Nanobody variants against peptidase M15

The target is peptidase M15 from Caudoviricetes: MFKFEERWPNFSKKELACRCGSCSVDSWENINFESLDKLQKMRIALGFAMPISSAFRCKNHKSEKSKKEPGAHGHGQGFDIACSHEQALTILECARKFGFTGVGVKQKGGGRFVHVDDMPNEPGKNRPRPHVWSY

The starting nanobody, numbered sequentially rather than by an antibody scheme, is: QVQLVESGGGVVQPGRSLRLSCAASGFTDNILYVGWYRQAPGKQRELVARIATVVDYTNYADSVKGRFTISRDNSKNTMYLQMNSLKPEDTAVYYCAALEVGPDLGETLHWGQGTQVTVSS

This is the structural model for those sequences.
Amino acid sequence: MFKFEERWPNFSKKELACRCGSCSVDSWENINFESLDKLQKMRIALGFAMPISSAFRCKNHKSEKSKKEPGAHGHGQGFDIACSHEQALTILECARKFGFTGVGVKQKGGGRFVHVDDMPNEPGKNRPRPHVWSY
Amino acid sequence: QVQLVESGGGVVQPGRSLRLSCAASGFTDNILYVGWYRQAPGKQRELVARIATVVDYTNYADSVKGRFTISRDNSKNTMYLQMNSLKPEDTAVYYCAALEVGPDLGETLHWGQGTQVTVSS
Repeated sequence: MFKFEERWPNFSKKELACRCGSCSVDSWENINFESLDKLQKMRIALGFAMPISSAFRCKNHKSEKSKKEPGAHGHGQGFDIACSHEQALTILECARKFGFTGVGVKQKGGGRFVHVDDMPNEPGKNRPRPHVWSY
Repeated sequence: QVQLVESGGGVVQPGRSLRLSCAASGFTDNILYVGWYRQAPGKQRELVARIATVVDYTNYADSVKGRFTISRDNSKNTMYLQMNSLKPEDTAVYYCAALEVGPDLGETLHWGQGTQVTVSS
């Protein structure tokens, strides 16, 4: 049995959990562990902190309620990394090398982040991969 | 096969400089850091400096900050350690090393054979 702190030492269960207001921190368990391994490997390679502003989102999360099908966060494969400026550019440059093929950019105004995910290519569900978008 | 070959060691007086080189080959995409470790007689091997392979990010031991500089020339697959203001305490065998991190997060350090640096009057 892997211990969380040994496998993913640079992240916390709290930041990976759903923030819908009704989920406990245990909702972090819905994270896809292979996707989190990629994130941890990227964190090691880049050497700087990558605070997670959003990861798992349950069906009741405000960003998931209206979707007919879970998005990357709903599958536990999406991570919003709080970052700006040089660090955001570095994450954009490296995301694909570490297996993230979905990249969303929020670099205007407050609350800046880069979204990364490793969802499969599913153009029939309006989810082509590789794909970059802006918010 | 990862291969690391060090050069540039020698005997120097305190206050002088040396530049170590490490020629690298056989790197996979899983090699995330390259750097220098050292081992003085009777002591454990310790990290001196390392540089990331993906970005321009470096770490230094506190004992060498401001005196040592690590750099890479990617076109020649060569890493350098510029050692300025050398002290007798820097006397050690210096090893080039590469950190490999696999997809399962397993870590492997690959080592060179080492080069001796001796700082004495």

Every structure and binding effect described here is a computer prediction, not a measurement.

The starting design is the first template, meaning the best design so far. Its Y33, in CDR1, rests against target I44 and hydrogen-bonds to that residue's backbone, while its L105, in CDR3, lies among target R7, D37, Q40 and K41. Judge the Y33F/L105H variant: does predicted binding drop? Yes, sharply. No reliable bound arrangement emerges, and the effects of the two edits cannot be separated.

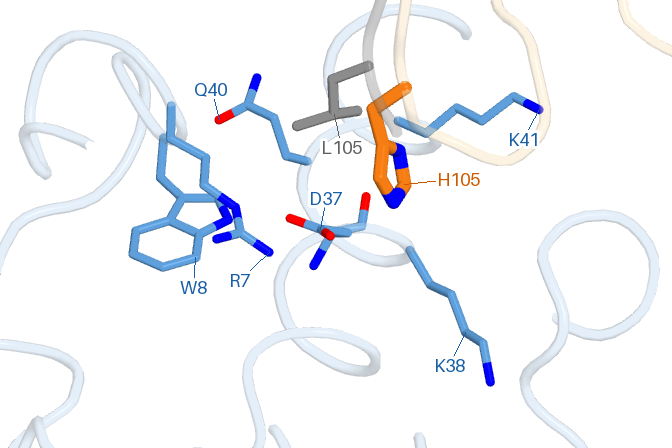
L105H is overlaid on the template's pose near target R7, D37, Q40 and K41, with the old side chain gray, the new one orange and target residues blue. These views use one predicted model apiece and draw its polar contacts as dashes; the discussion ignores those that don't recur across predictions.

In CDR3, binder V101 touches target I44 and hydrogen-bonds through its own backbone to target K41, which L105 also contacts. True or false: V101D/L105N is predicted to outperform the template. False, the two roughly tie, and the template stays. D101 forms a salt bridge with K41, while N105 only grazes target R7 and D37. The binder shifts, trading hydrogen bonds from its N30 and Y33 for others from its R50 and V54, so gains may offset losses.

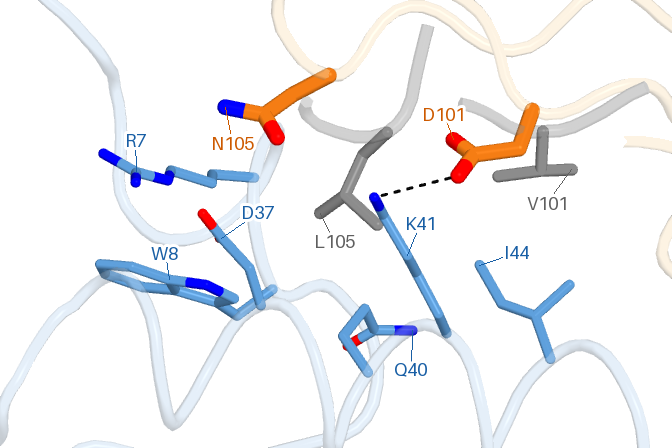
V101D and L105N are shown with target R7, D37, K41 and I44.

Imagine changing only the leucine that meets target R7, D37, Q40 and K41, with L105N. How would predicted affinity compare? It is lower than the template's. N105 hydrogen-bonds to the R7 backbone and touches Q40, but binder V101 loses its bond to K41. A small polar side chain probably covers this patch less well, and V101D appears to have compensated in the previous variant.

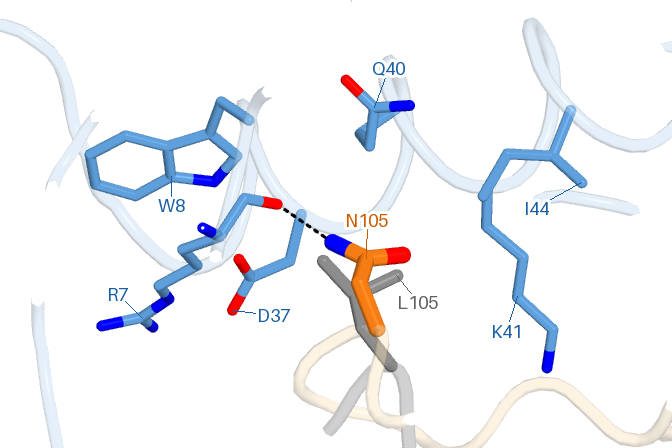
L105N is shown with target R7, D37, Q40 and K41.

Binder D29, in CDR1, has no lasting contact with the target. Does D29G leave predicted binding unchanged? No, it falls steeply, and the complex cannot be modelled with confidence. Direct contacts do not explain this, though glycine's flexibility may unsettle the loop.

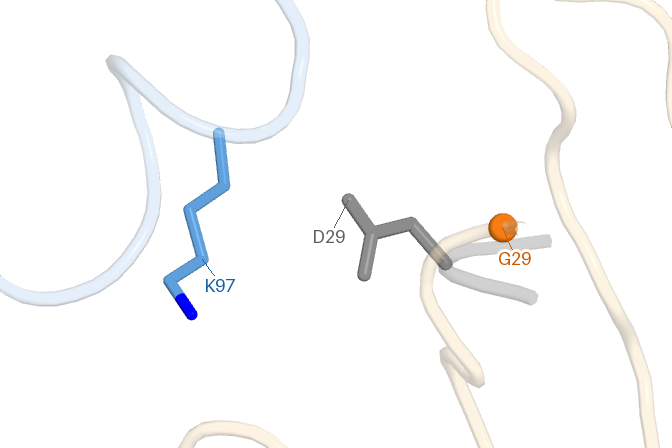
D29G is shown with target K97.

Binder A52, in CDR2, just brushes target A45, and binder Y33 holds target I44. Judge Y33F/A52I: does modelled binding drop? Yes, by a wide margin, with no dependable placement on the target. A branched isoleucine might crowd the space around A45, but its effect is not isolated from that of Y33F.

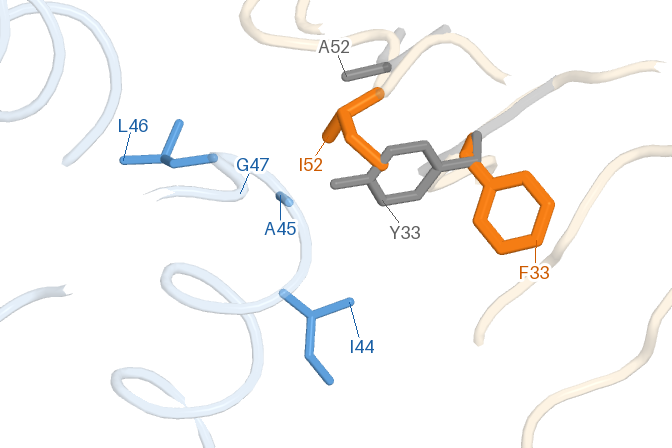
Y33F and A52I are overlaid on the template's pose beside target I44, A45, L46 and G47.

Binder Y57, in CDR2, lies against target loop residue G47 and hydrogen-bonds to its backbone. True or false: Y57I would beat the template in predicted binding. False, it would underperform. I57 contacts target L46 and F48 instead, and although new contacts form elsewhere, binder Y33 no longer packs against target I44. Isoleucine may be a poor substitute for tyrosine's reach and broad ring.

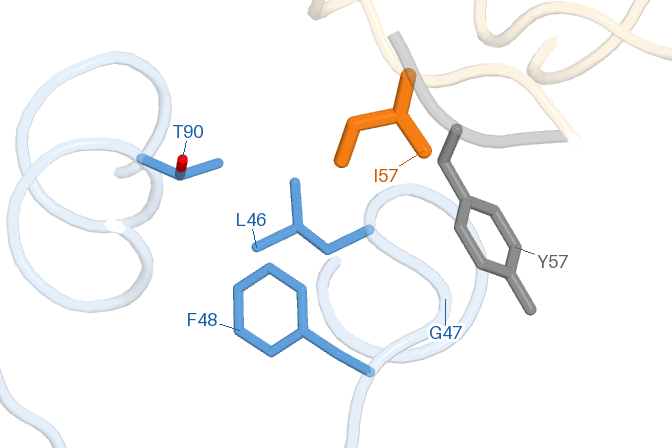
Y57I is shown with target L46, G47, F48 and T90.

Imagine Y33F/G102A, which alters the tyrosine on target I44 and a CDR3 glycine that skims target K41. How would computed affinity compare? It is far lower, and no convincing complex forms. Every variant with Y33F has now fared badly, which casts suspicion on that edit, but each also carries a second change.

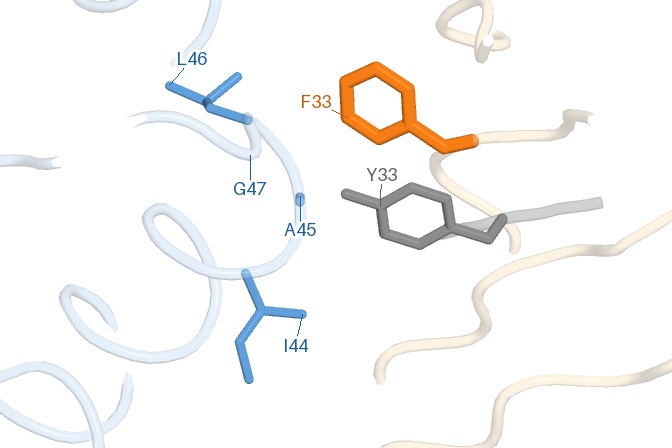
Y33F is shown with target I44, A45, L46 and G47.

Binder V55, in CDR2, sits against target L46. Does V55L leave modelled binding unchanged? No, it goes down a long way, leaving the binder's position uncertain. Both side chains are hydrophobic, so the likely issue is shape: leucine reaches farther and may not fit where valine does.

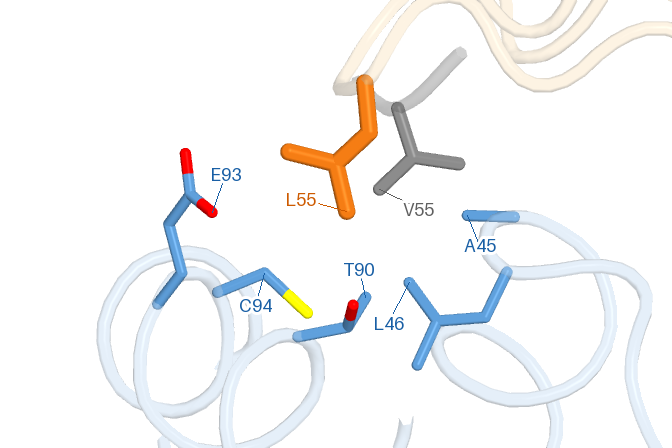
V55L is shown with target L46, T90, E93 and C94.

Binder G102 lightly touches target K41, and binder L105 covers the patch around target R7 and Q40. Judge G102K/L105G: is binding expected to drop? Yes, severely, and no trustworthy pose remains. Removing the leucine side chain and placing a positive charge near K41 could each contribute.

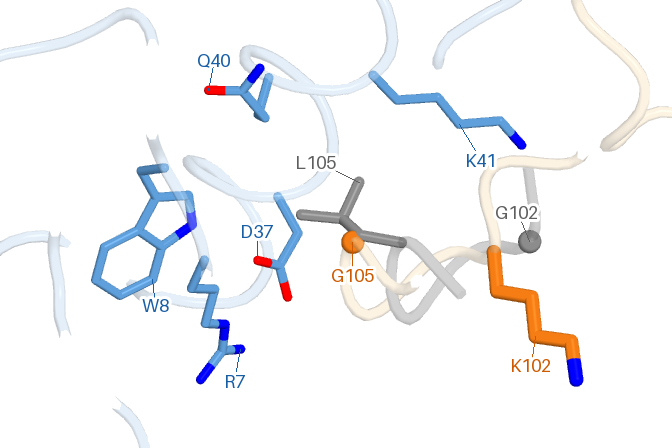
G102K and L105G are shown with target R7, D37, Q40 and K41.

Binder N30, in CDR1, hydrogen-bonds to target K41, as binder Y57 does to the backbone of target G47. True or false: N30D/Y57K is predicted to bind better than the template. False, it falls far short. Aspartate could in principle pair with K41, but there is no reliable structure to show that, or to say which edit is costly.

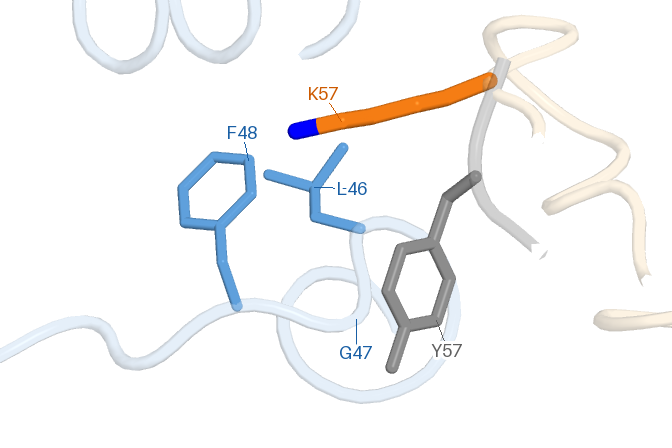
Y57K is shown with target L46, G47 and F48.

Imagine a binder differing only by Y33I, which replaces the tyrosine that contacts target I44 and bonds to its backbone. How would predicted affinity compare? It is higher, and this variant becomes the template. I33 nestles against target I44 and A45. Binder V55 moves from target L46 to T90 and E93, and binder Y57 gains target F48, while the binder's N30 bond to K41 and L32 contact with I44 are lost. Hydrophobic fit seems to matter more at position 33 than the hydrogen bond, so the missing hydroxyl alone is unlikely to explain the Y33F variants.

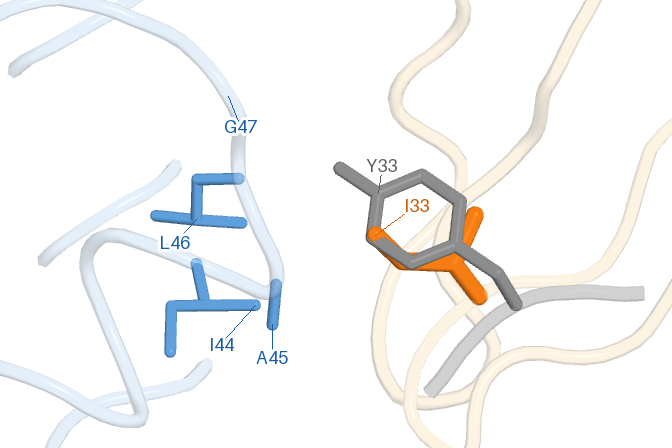
Y33I is shown with target I44, A45, L46 and G47.

Binder I33 now meets target I44 and A45, while E107, in CDR3, scarcely reaches I44. Does I33W/E107Q leave computed binding unchanged? No, it goes up, and both edits enter the template. W33 and Q107 each press on I44, as binder L32 does once more. Binder V54 gains packing against target K97, though V55 leaves target T90. Enclosing I44 more fully is a plausible reason, but neither edit can take the credit alone.

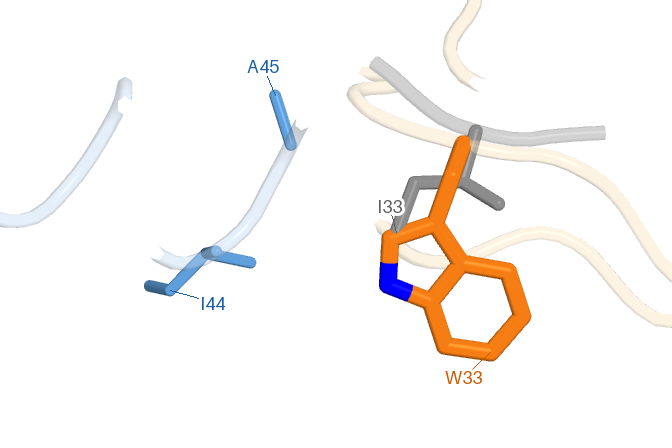
I33W is shown with target I44 and A45.

In this template, binder V55 rests on target helix residues E93 and C94. Judge V55H: does predicted binding drop? Yes, heavily. H55 contacts target L46 and T90, both of which binder Y57 loses. Binder N30, W33 and V101 gain hydrogen bonds, while V54 loses one. As with leucine, a larger side chain seems not to fit at position 55, here perhaps displacing the nearby tyrosine.

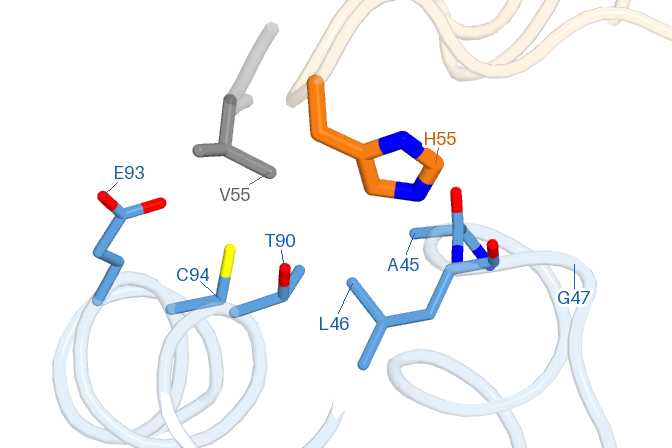
V55H is shown with target L46, T90, E93 and C94.

Binder W33 lies on target I44, and binder A52 makes faint contact with target A45 and L46. True or false: W33F/A52I would outperform the template in modelled binding. False, it does much worse, with no credible docked arrangement. The same pair of residues fared badly in the starting design, and their effects remain entangled.

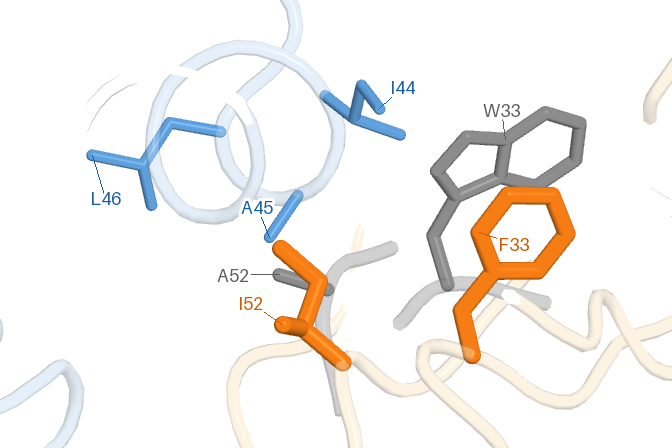
W33F and A52I are shown with target I44, A45 and L46.

Binder Y57 now spans target L46, F48, E86 and T90, while its CDR2 neighbor N59 grazes target L46 and G47. Imagine Y57G/N59W: how would expected affinity compare? It is much lower. Neither new residue keeps a stable contact, and binder W33 comes away from target I44. The tryptophan apparently cannot replace the surface that tyrosine supplies two positions away.

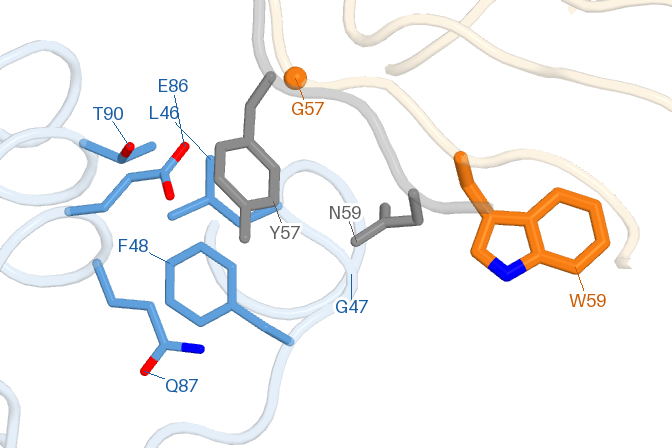
Y57G and N59W are shown with target L46, G47, F48, E86 and T90.

Binder A52 only brushes target A45 and L46, and D104, in CDR3, does the same to target R7. Does A52Y/D104Y leave predicted binding unchanged? No, it plunges, and the binder finds no well-defined position. Every variant that enlarges residue 52 does poorly, which suggests limited room, although none tests that change alone.

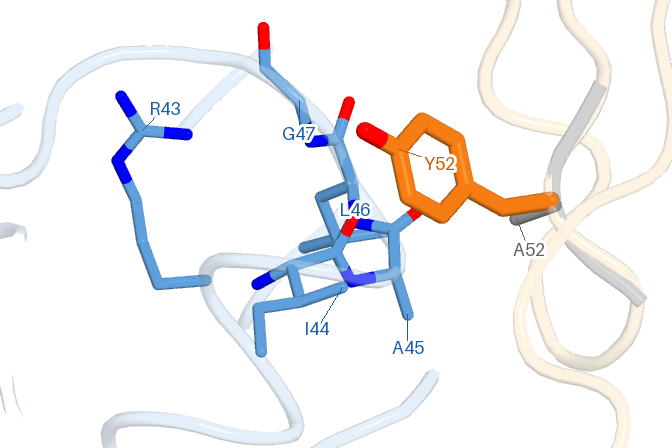
A52Y is overlaid on the template's pose near target I44, A45, L46 and G47.

Binder I31, in CDR1, has no persistent target contact, while binder L105 still meets target R7, D37, Q40 and K41. Judge I31T/L105M: does computed binding drop? No, it climbs, and the template takes both edits. M105 keeps the same partners, and T31 also has no regular contact. Binder N30 regains its hydrogen bond to K41 and binder A52 settles against target A45, while V101 leaves target I44. Flexible methionine may fit the patch better, or threonine may influence CDR1 indirectly.

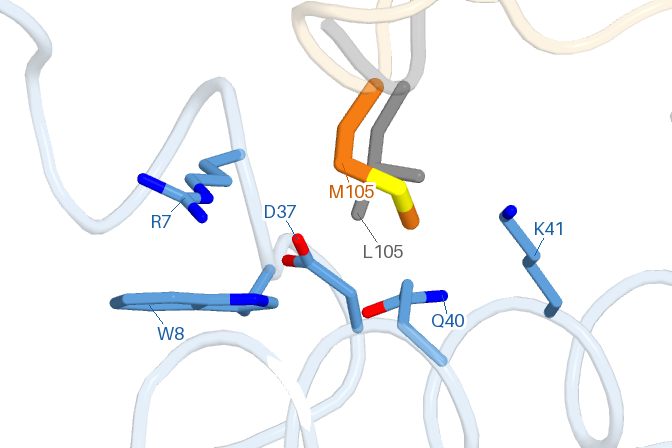
L105M is shown with target R7, D37, Q40 and K41.

Binder M105 now covers that patch, and binder N59 still skims target L46 and G47. True or false: N59W/M105H is predicted to outperform the template. False, it underperforms. H105 retains only target R7, W59 finds no steady partner, and binder A52 loses its packing against target A45. Reduced coverage at position 105 is a likely contributor, in line with L105N.

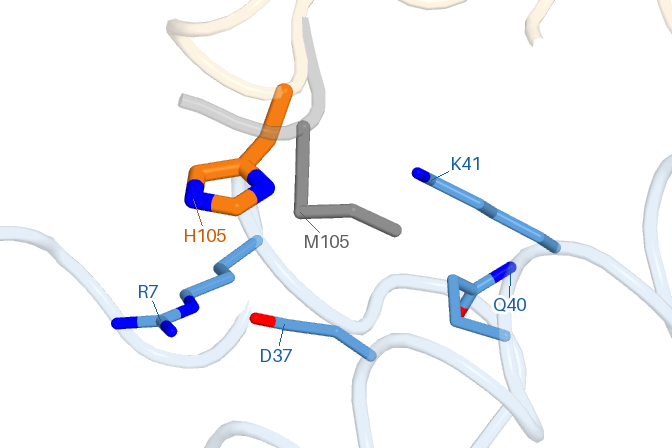
M105H is shown with target R7, D37, Q40 and K41.

The best design overall carries I31T/Y33W/L105M/E107Q, has a confidently modelled interface, and is predicted to bind far better than the start: QVQLVESGGGVVQPGRSLRLSCAASGFTDNTLWVGWYRQAPGKQRELVARIATVVDYTNYADSVKGRFTISRDNSKNTMYLQMNSLKPEDTAVYYCAALEVGPDMGQTLHWGQGTQVTVSS

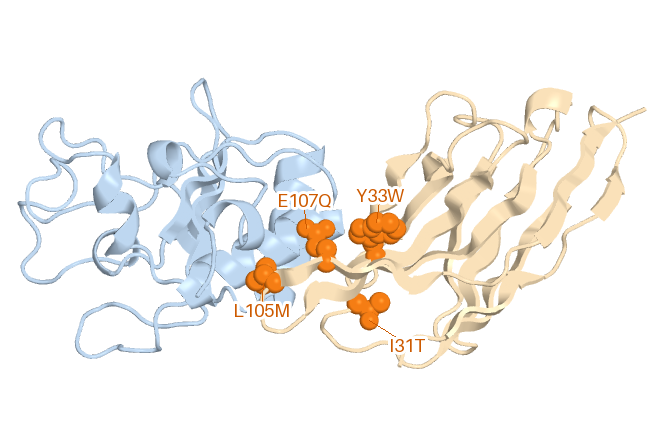
The whole final complex shows the target in pale blue and the binder in pale orange, with side chains that differ from the start as orange spheres.

The predictions favor a binder that wraps the target helix bearing K41, I44 and A45. Binder L32, W33 and Q107 surround I44, N30 hydrogen-bonds to K41, a small A52 rests on A45, and R50 bonds to the A45 backbone. Position 33 does well with isoleucine, or with tryptophan alongside Q107, and need not make a hydrogen bond. Position 105 favors leucine or methionine, probably because even the polar target residues R7, D37, Q40 and K41 offer carbon stretches to lie against.

In CDR2, the predictions favor V54 against target K97 and F98, a compact V55 against target E93 and C94, and the broad ring of Y57 across target L46, F48 and T90. They argue against enlarging residue 55, removing the ring at 57, putting a small or polar residue at 105, and placing glycine at 29. Phenylalanine at 33 and bulk at 52 also look unfavorable, though that evidence comes only from paired edits.